The site on UbiT, a ubiquinone biosynthesis accessory factor from Shewanella, posed the problem of covering a long, largely helical surface rich in leucine, isoleucine and methionine while accommodating the polar and charged side chains scattered across it. The starting design was an 85-residue minibinder that laid two helices against this surface.

Target sequence: MQIPLSGNIAKQLLILAPKLMRQPLAMVPFKLKADVLVRLLGLMLKQQGEDEELDFLCGRWVAINVEDMGLEFEVSYDSRWLVRPRTDAQVVFSGHSKELLLIAAGKEDPDTLFFQRKLSIEGDTELGLEVKNLLLSVEFDSLPSPIRHSIDKLAKVIIDLQLKAEPQAV

Starting binder sequence: QEEKEKLIDEFLELFFFKAVRFLKKFVKAINREAFKEEEGGGGGEEEEEEKEFEEEVDEYFEYAEKQFPSQREEEKSIVLKALFQ

The two are predicted to dock like this:
Amino acid sequence: MQIPLSGNIAKQLLILAPKLMRQPLAMVPFKLKADVLVRLLGLMLKQQGEDEELDFLCGRWVAINVEDMGLEFEVSYDSRWLVRPRTDAQVVFSGHSKELLLIAAGKEDPDTLFFQRKLSIEGDTELGLEVKNLLLSVEFDSLPSPIRHSIDKLAKVIIDLQLKAEPQAV
Amino acid sequence: QEEKEKLIDEFLELFFFKAVRFLKKFVKAINREAFKEEEGGGGGEEEEEEKEFEEEVDEYFEYAEKQFPSQREEEKSIVLKALFQ
Repeated sequence: MQIPLSGNIAKQLLILAPKLMRQPLAMVPFKLKADVLVRLLGLMLKQQGEDEELDFLCGRWVAINVEDMGLEFEVSYDSRWLVRPRTDAQVVFSGHSKELLLIAAGKEDPDTLFFQRKLSIEGDTELGLEVKNLLLSVEFDSLPSPIRHSIDKLAKVIIDLQLKAEPQAV
Repeated sequence: QEEKEKLIDEFLELFFFKAVRFLKKFVKAINREAFKEEEGGGGGEEEEEEKEFEEEVDEYFEYAEKQFPSQREEEKSIVLKALFQ
């Protein structure tokens, strides 16, 4: 059911959607989140694992912080992806959900977003560079069709909302 | 004033259930695609593991759907702060 609100209020509510996801995500046990994230990492970075390009992660941990959704976890790789709660990672990769989703949809370039400071990697310089290079190597177009389709749909919604939320002369 | 609050309550309820439903579907899609990548393994045992994971997913999201009414106030504060200060 569509609730009749002013156009500005409706746009604001939709822009708030990632922050509103904090509560549903908080209700999910971390074990389940970790299991899903391990599977997703394996799908996204399958080629890099097969090419033995993930060895730099062995014994080292990278924190990932999706700031607007309050989603934090740490990842490592030792023959398989490992995910644990935020503890004491050597590197922290941070961003907002919309930037990450637009990268995944092929609508934004990670290098551009790092330059604009919409993405950040902080901590150990050498490990941080390896993490950045890994992100730049991901071929998001090769994700399985159902996942690819969901990503494209969400990205289109975000782009449409961004266009409508910009000041317009009328 | 009570009219605006009722509209926000109705929006938040609808948003929460749609968000939980979307998350559940997305998680299941990731799991199914991950098991496809393991094609050629020990089929019966891996199919049972997939089923157990999806049952676990259903259990947790069913629980989440029951808990929303008791946790709506934080979301209301976020919306009120963003829209009305």

All structures and outcomes described here were computed, and none was verified by experiment. Each candidate was made from the best design so far, termed the reference, and compared with it.

When L to E at position 14 and Q to F at position 71 were put into the binder, predicted affinity rose, and this candidate became the reference. In the second helix, Q71 had rested on target M27, whereas F71 lay against Q23 and P24. An aromatic face suits a proline ring and plausibly helped, although its effect was not separated from that of E14, which gave up a marginal contact with target M1.

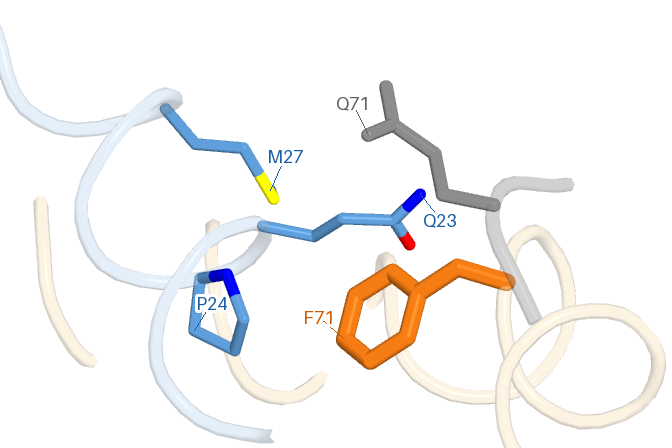
Q to F at binder position 71 beside target Q23, P24 and M27, with the old side chain gray, the new one orange and target residues blue. The close-ups each come from a single predicted structure, whose polar contacts are dashed; the description keeps to bonds found in a majority of the models.

F to Y at position 16, with E to A at position 38, was expected to leave affinity intact, and the reference stood. In the first helix, Y16 kept the contact with target P24, touched L20 and hydrogen-bonded to its backbone. Binder V79 lost its hold on that leucine, perhaps offsetting the gain. Position 38 made no steady contact in either form.

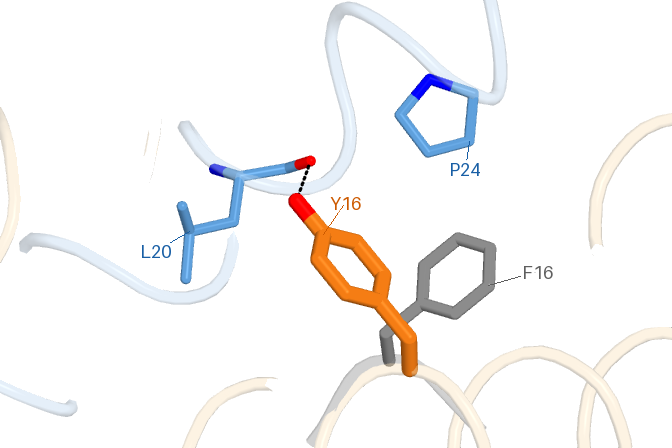
F to Y at binder position 16, with target L20 and P24.

The predicted affinity conferred by E to K at position 2, K to E at position 18 and E to N at position 75 exceeded that of the reference, and all three were carried forward. Only position 75 steadily touched the target, where asparagine preserved the packing on L20 and added a hydrogen bond to Q23. A neutral amide may suit the edge of a nonpolar patch better than a carboxylate, but the charge reversals could also have contributed.

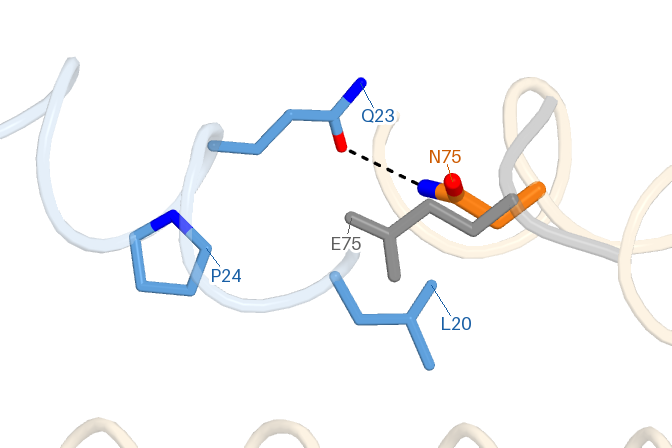
E to N at binder position 75, with target L20, Q23 and P24.

With I to M at position 30, E to D at position 33 and A to R at position 34, predicted affinity held, and the reference was retained. M30 met the same target residues as the isoleucine: V36, R39, L40 and I147. The shorter D33 left target L43, P144, P146 and I147 for a salt bridge with R39, while R34 moved from R39 to pair with target D35. The new ion pairs apparently only compensated for the lost packing and for the hydrogen bond that binder N31 no longer made to R39.

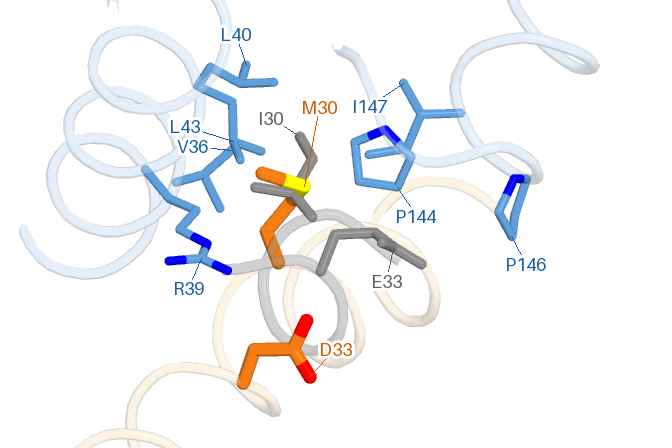
I to M at binder position 30 and E to D at position 33, with target V36, R39, L40, L43, P144, P146 and I147.

E to M at position 33, F to V at position 71 and F to V at position 84 were expected to lower affinity sharply, and were discarded. M33 kept target L43 and P144 but missed P146 and I147. The small V71 touched target Q23 and M27, abandoning L20 and P24, and V84 lost a faint contact with I3. Binder F22 also came away from target S150 and L154. Thinner packing in several places was a likely cause, though no single substitution could be blamed.

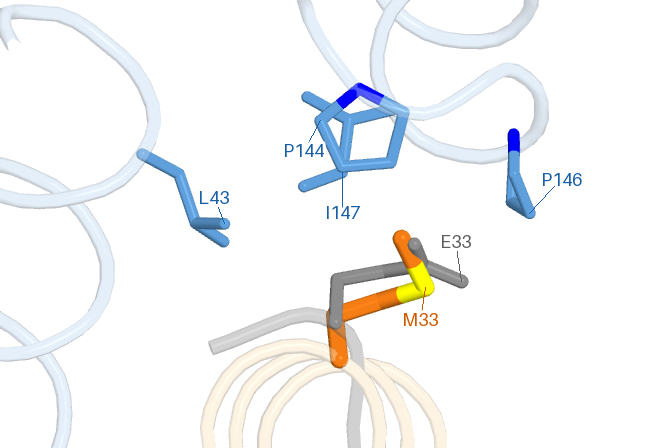
E to M at binder position 33, with target L43, P144, P146 and I147.

The predicted affinity conferred by F to E at position 15, F to L at position 26 and V to M at position 79 trailed that of the reference, which remained in place. F15 had covered target A17, L20 and M21, a nonpolar patch ill suited to a charge, and E15 made no steady contact. L26 retained target S150 but lost I147, while M79 still met L20. Removal of the aromatic rings seemed the likeliest explanation.

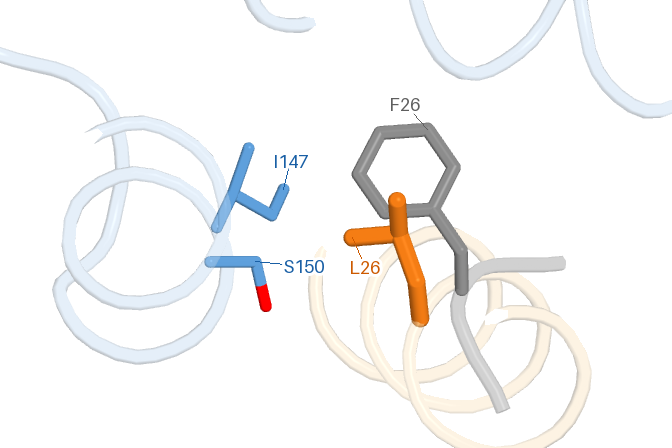
F to L at binder position 26, with target I147 and S150.

When L to F at position 7 and E to A at position 10 were introduced, predicted affinity was essentially unchanged, as was the reference. F7 exchanged target Q2 for M1 and I3, and A10 lost a glancing contact with Q2. Rearranging the packing on this terminal loop appeared to matter little.

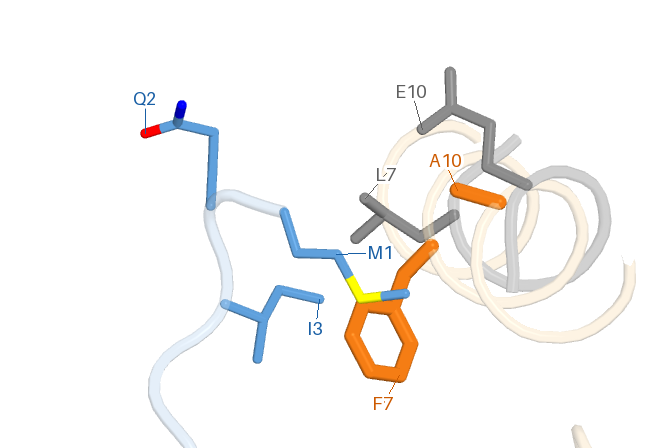
L to F at binder position 7 and E to A at position 10, with target M1, Q2 and I3.

F to W at position 16 and I to E at position 78 were expected to preserve affinity, and were not adopted. The larger ring added target Q23 to P24 and M27, but binder F71 lost P24, suggesting that the two rings competed for one surface. E78, like the isoleucine, only grazed the target around L16.

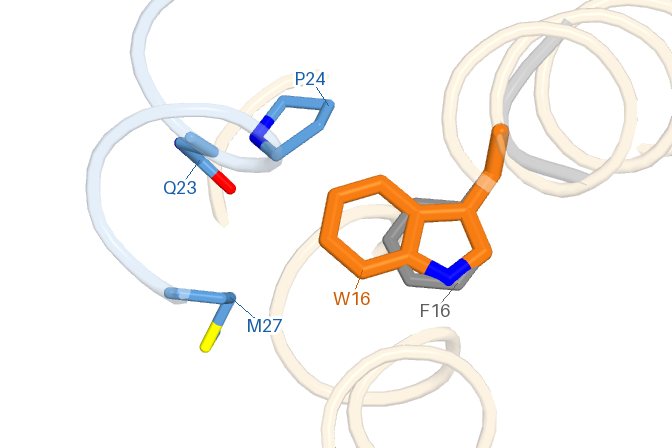
F to W at binder position 16, with target Q23, P24 and M27.

The predicted affinity conferred by E to S at position 14, E to R at position 37 and E to D at position 74 matched that of the reference, which was kept. R37 forfeited the salt bridge to target K46 but packed against both K46 and L43, so that ion pair seemed dispensable. D74 maintained the hydrogen bond to target Q23, and S14 lost only a slight contact with M1.

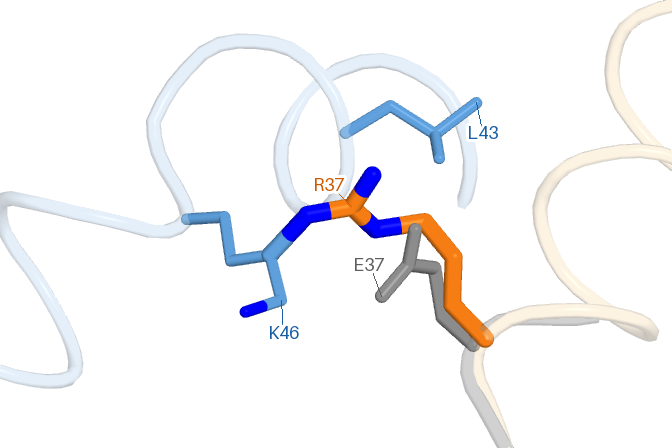
E to R at binder position 37, with target L43 and K46.

When Y to F at position 60 and E to N at position 74 were put into the binder, predicted affinity held, and the reference again stood. Without the hydroxyl, the ring spread from target P29 to M27, V28 and L32, while N74 still hydrogen-bonded to Q23. Binder F16 and V57 lost target P24 and L32, respectively, which may have cancelled any benefit.

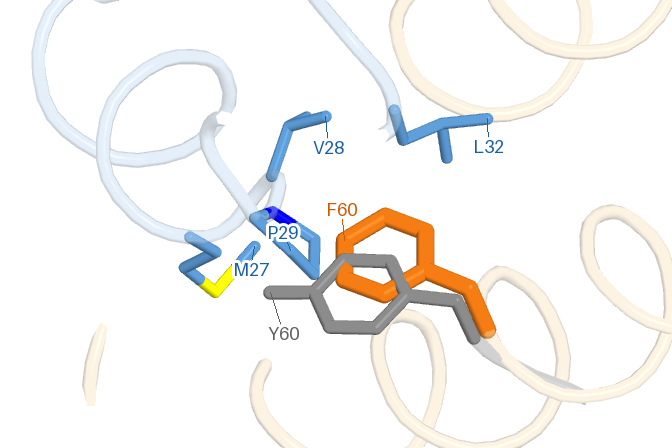
Y to F at binder position 60, with target M27, V28, P29 and L32.

Y to A at position 60, combined with A to L at position 64, was expected to raise affinity, and this candidate became the reference. A60 only brushed target P29, on which the tyrosine had packed, and L32. One helical turn along, L64 extended the alanine's contact with target M27 to P24, and binder F53 gained target V36. Shifting bulk along the helix may have seated it better, although some first-helix contacts were lost and neither substitution was tested alone.

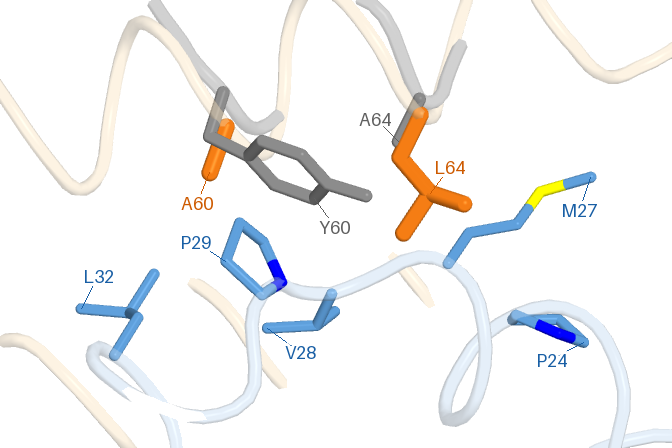
Y to A at binder position 60 and A to L at position 64, with target P24, M27, V28, P29 and L32.

The predicted affinity conferred by F to Y at position 16 and I to L at position 78 equalled that of the new reference, so neither was kept. Y16 again added packing and a backbone hydrogen bond at target L20, and L78 made firmer contact with target L16. As before, another binder residue, this time F71, lost L20, suggesting that contacts there were merely redistributed.

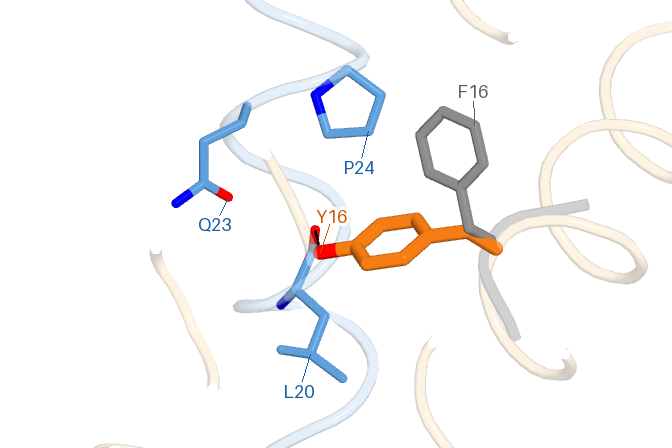
F to Y at binder position 16, with target L20, Q23 and P24.

When F to I at position 11, Q to N at position 67 and E to D at position 74 were introduced, predicted affinity fell steeply, and the candidate was set aside. It could not be placed reliably on the target, so its contacts were unknown. In the reference, F11 spanned target I3, L13 and L20, Q67 rested on M27, and E74 hydrogen-bonded to Q23. Because D74 had been tolerated earlier, suspicion fell on the lost ring or the shortened amide.

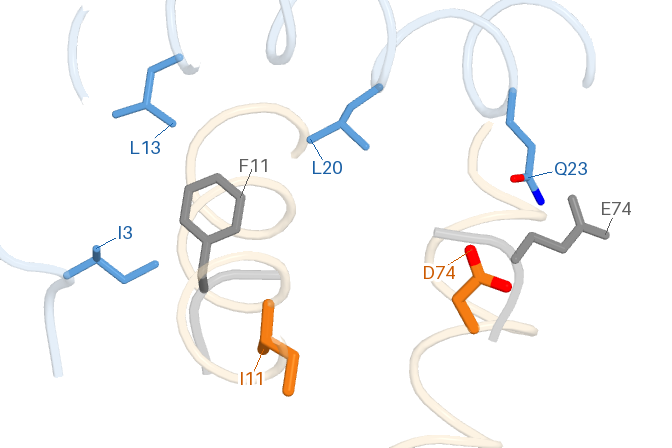
F to I at binder position 11 and E to D at position 74, overlaid on the reference pose, with target I3, L13, L20 and Q23.

E to D at both positions 54 and 74 was expected to leave affinity intact, and the reference was unchanged. Position 54 had no steady target partner in either form, while D74 kept the hydrogen bond to target Q23 and also packed against it. This further implicated position 11 or 67 in the preceding loss.

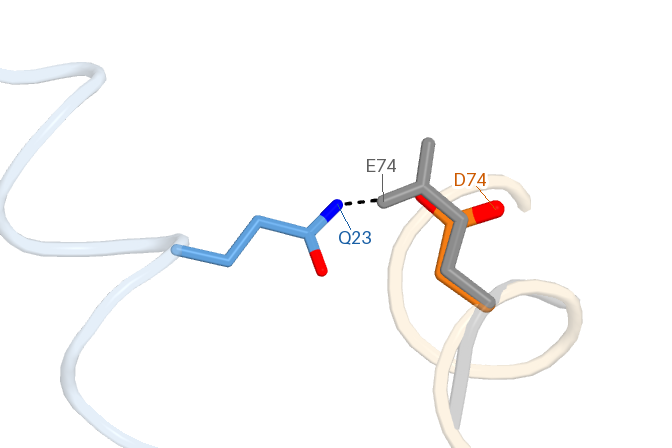
E to D at binder position 74, with target Q23.

The predicted affinity conferred by V to M at position 79 and Q to N at position 85 was level with that of the reference, which was retained. M79 covered target L16 and L20 just as valine had, and N85 lost a marginal contact with target N8. This tolerance of methionine supported attributing the earlier decline to positions 15 and 26.

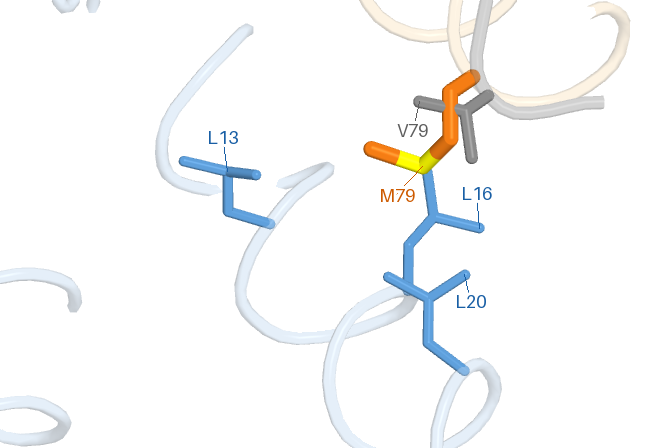
V to M at binder position 79, with target L13, L16 and L20.

The best design was therefore the eleventh candidate, carrying K2, E14, E18, A60, L64, F71 and N75. Its interface was modelled with confidence, and its predicted affinity far exceeded that of the start.

Final binder sequence: QKEKEKLIDEFLEEFFFEAVRFLKKFVKAINREAFKEEEGGGGGEEEEEEKEFEEEVDEAFEYLEKQFPSFREENKSIVLKALFQ

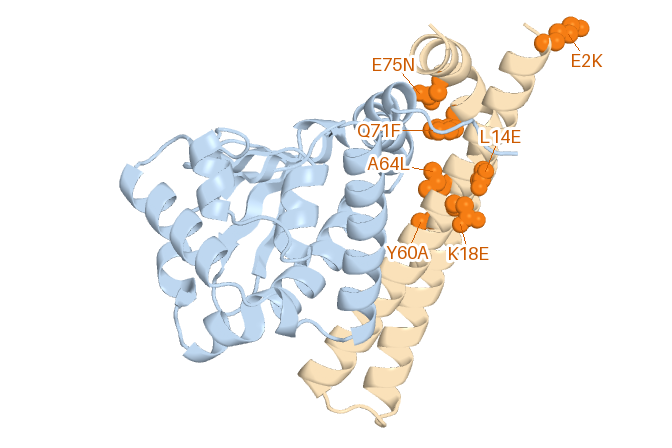
The final complex, with the target pale blue, the binder pale orange and side chains differing from the start shown as orange spheres.

Overall, the predictions favored broad nonpolar coverage. On the binder's first helix, this meant phenylalanines at positions 11 and 15 over the target surface from L13 to M21 and at positions 22 and 26 over I147, S150 and L154, with isoleucine or methionine at position 30 against L40. On the second, they favored a small residue at position 60 paired with leucine at 64, phenylalanine at 71 against target P24, and valine or methionine at 79. Target Q23 was suited by asparagine at binder position 75 and a hydrogen-bonding partner at 74. Extra salt bridges and larger aromatics at position 16 brought no predicted gain. The changes to avoid, although each was tested only in combination, were smaller or charged replacements for the rings at positions 11, 15, 26 and 71, and possibly methionine at 33 or a shorter side chain at 67.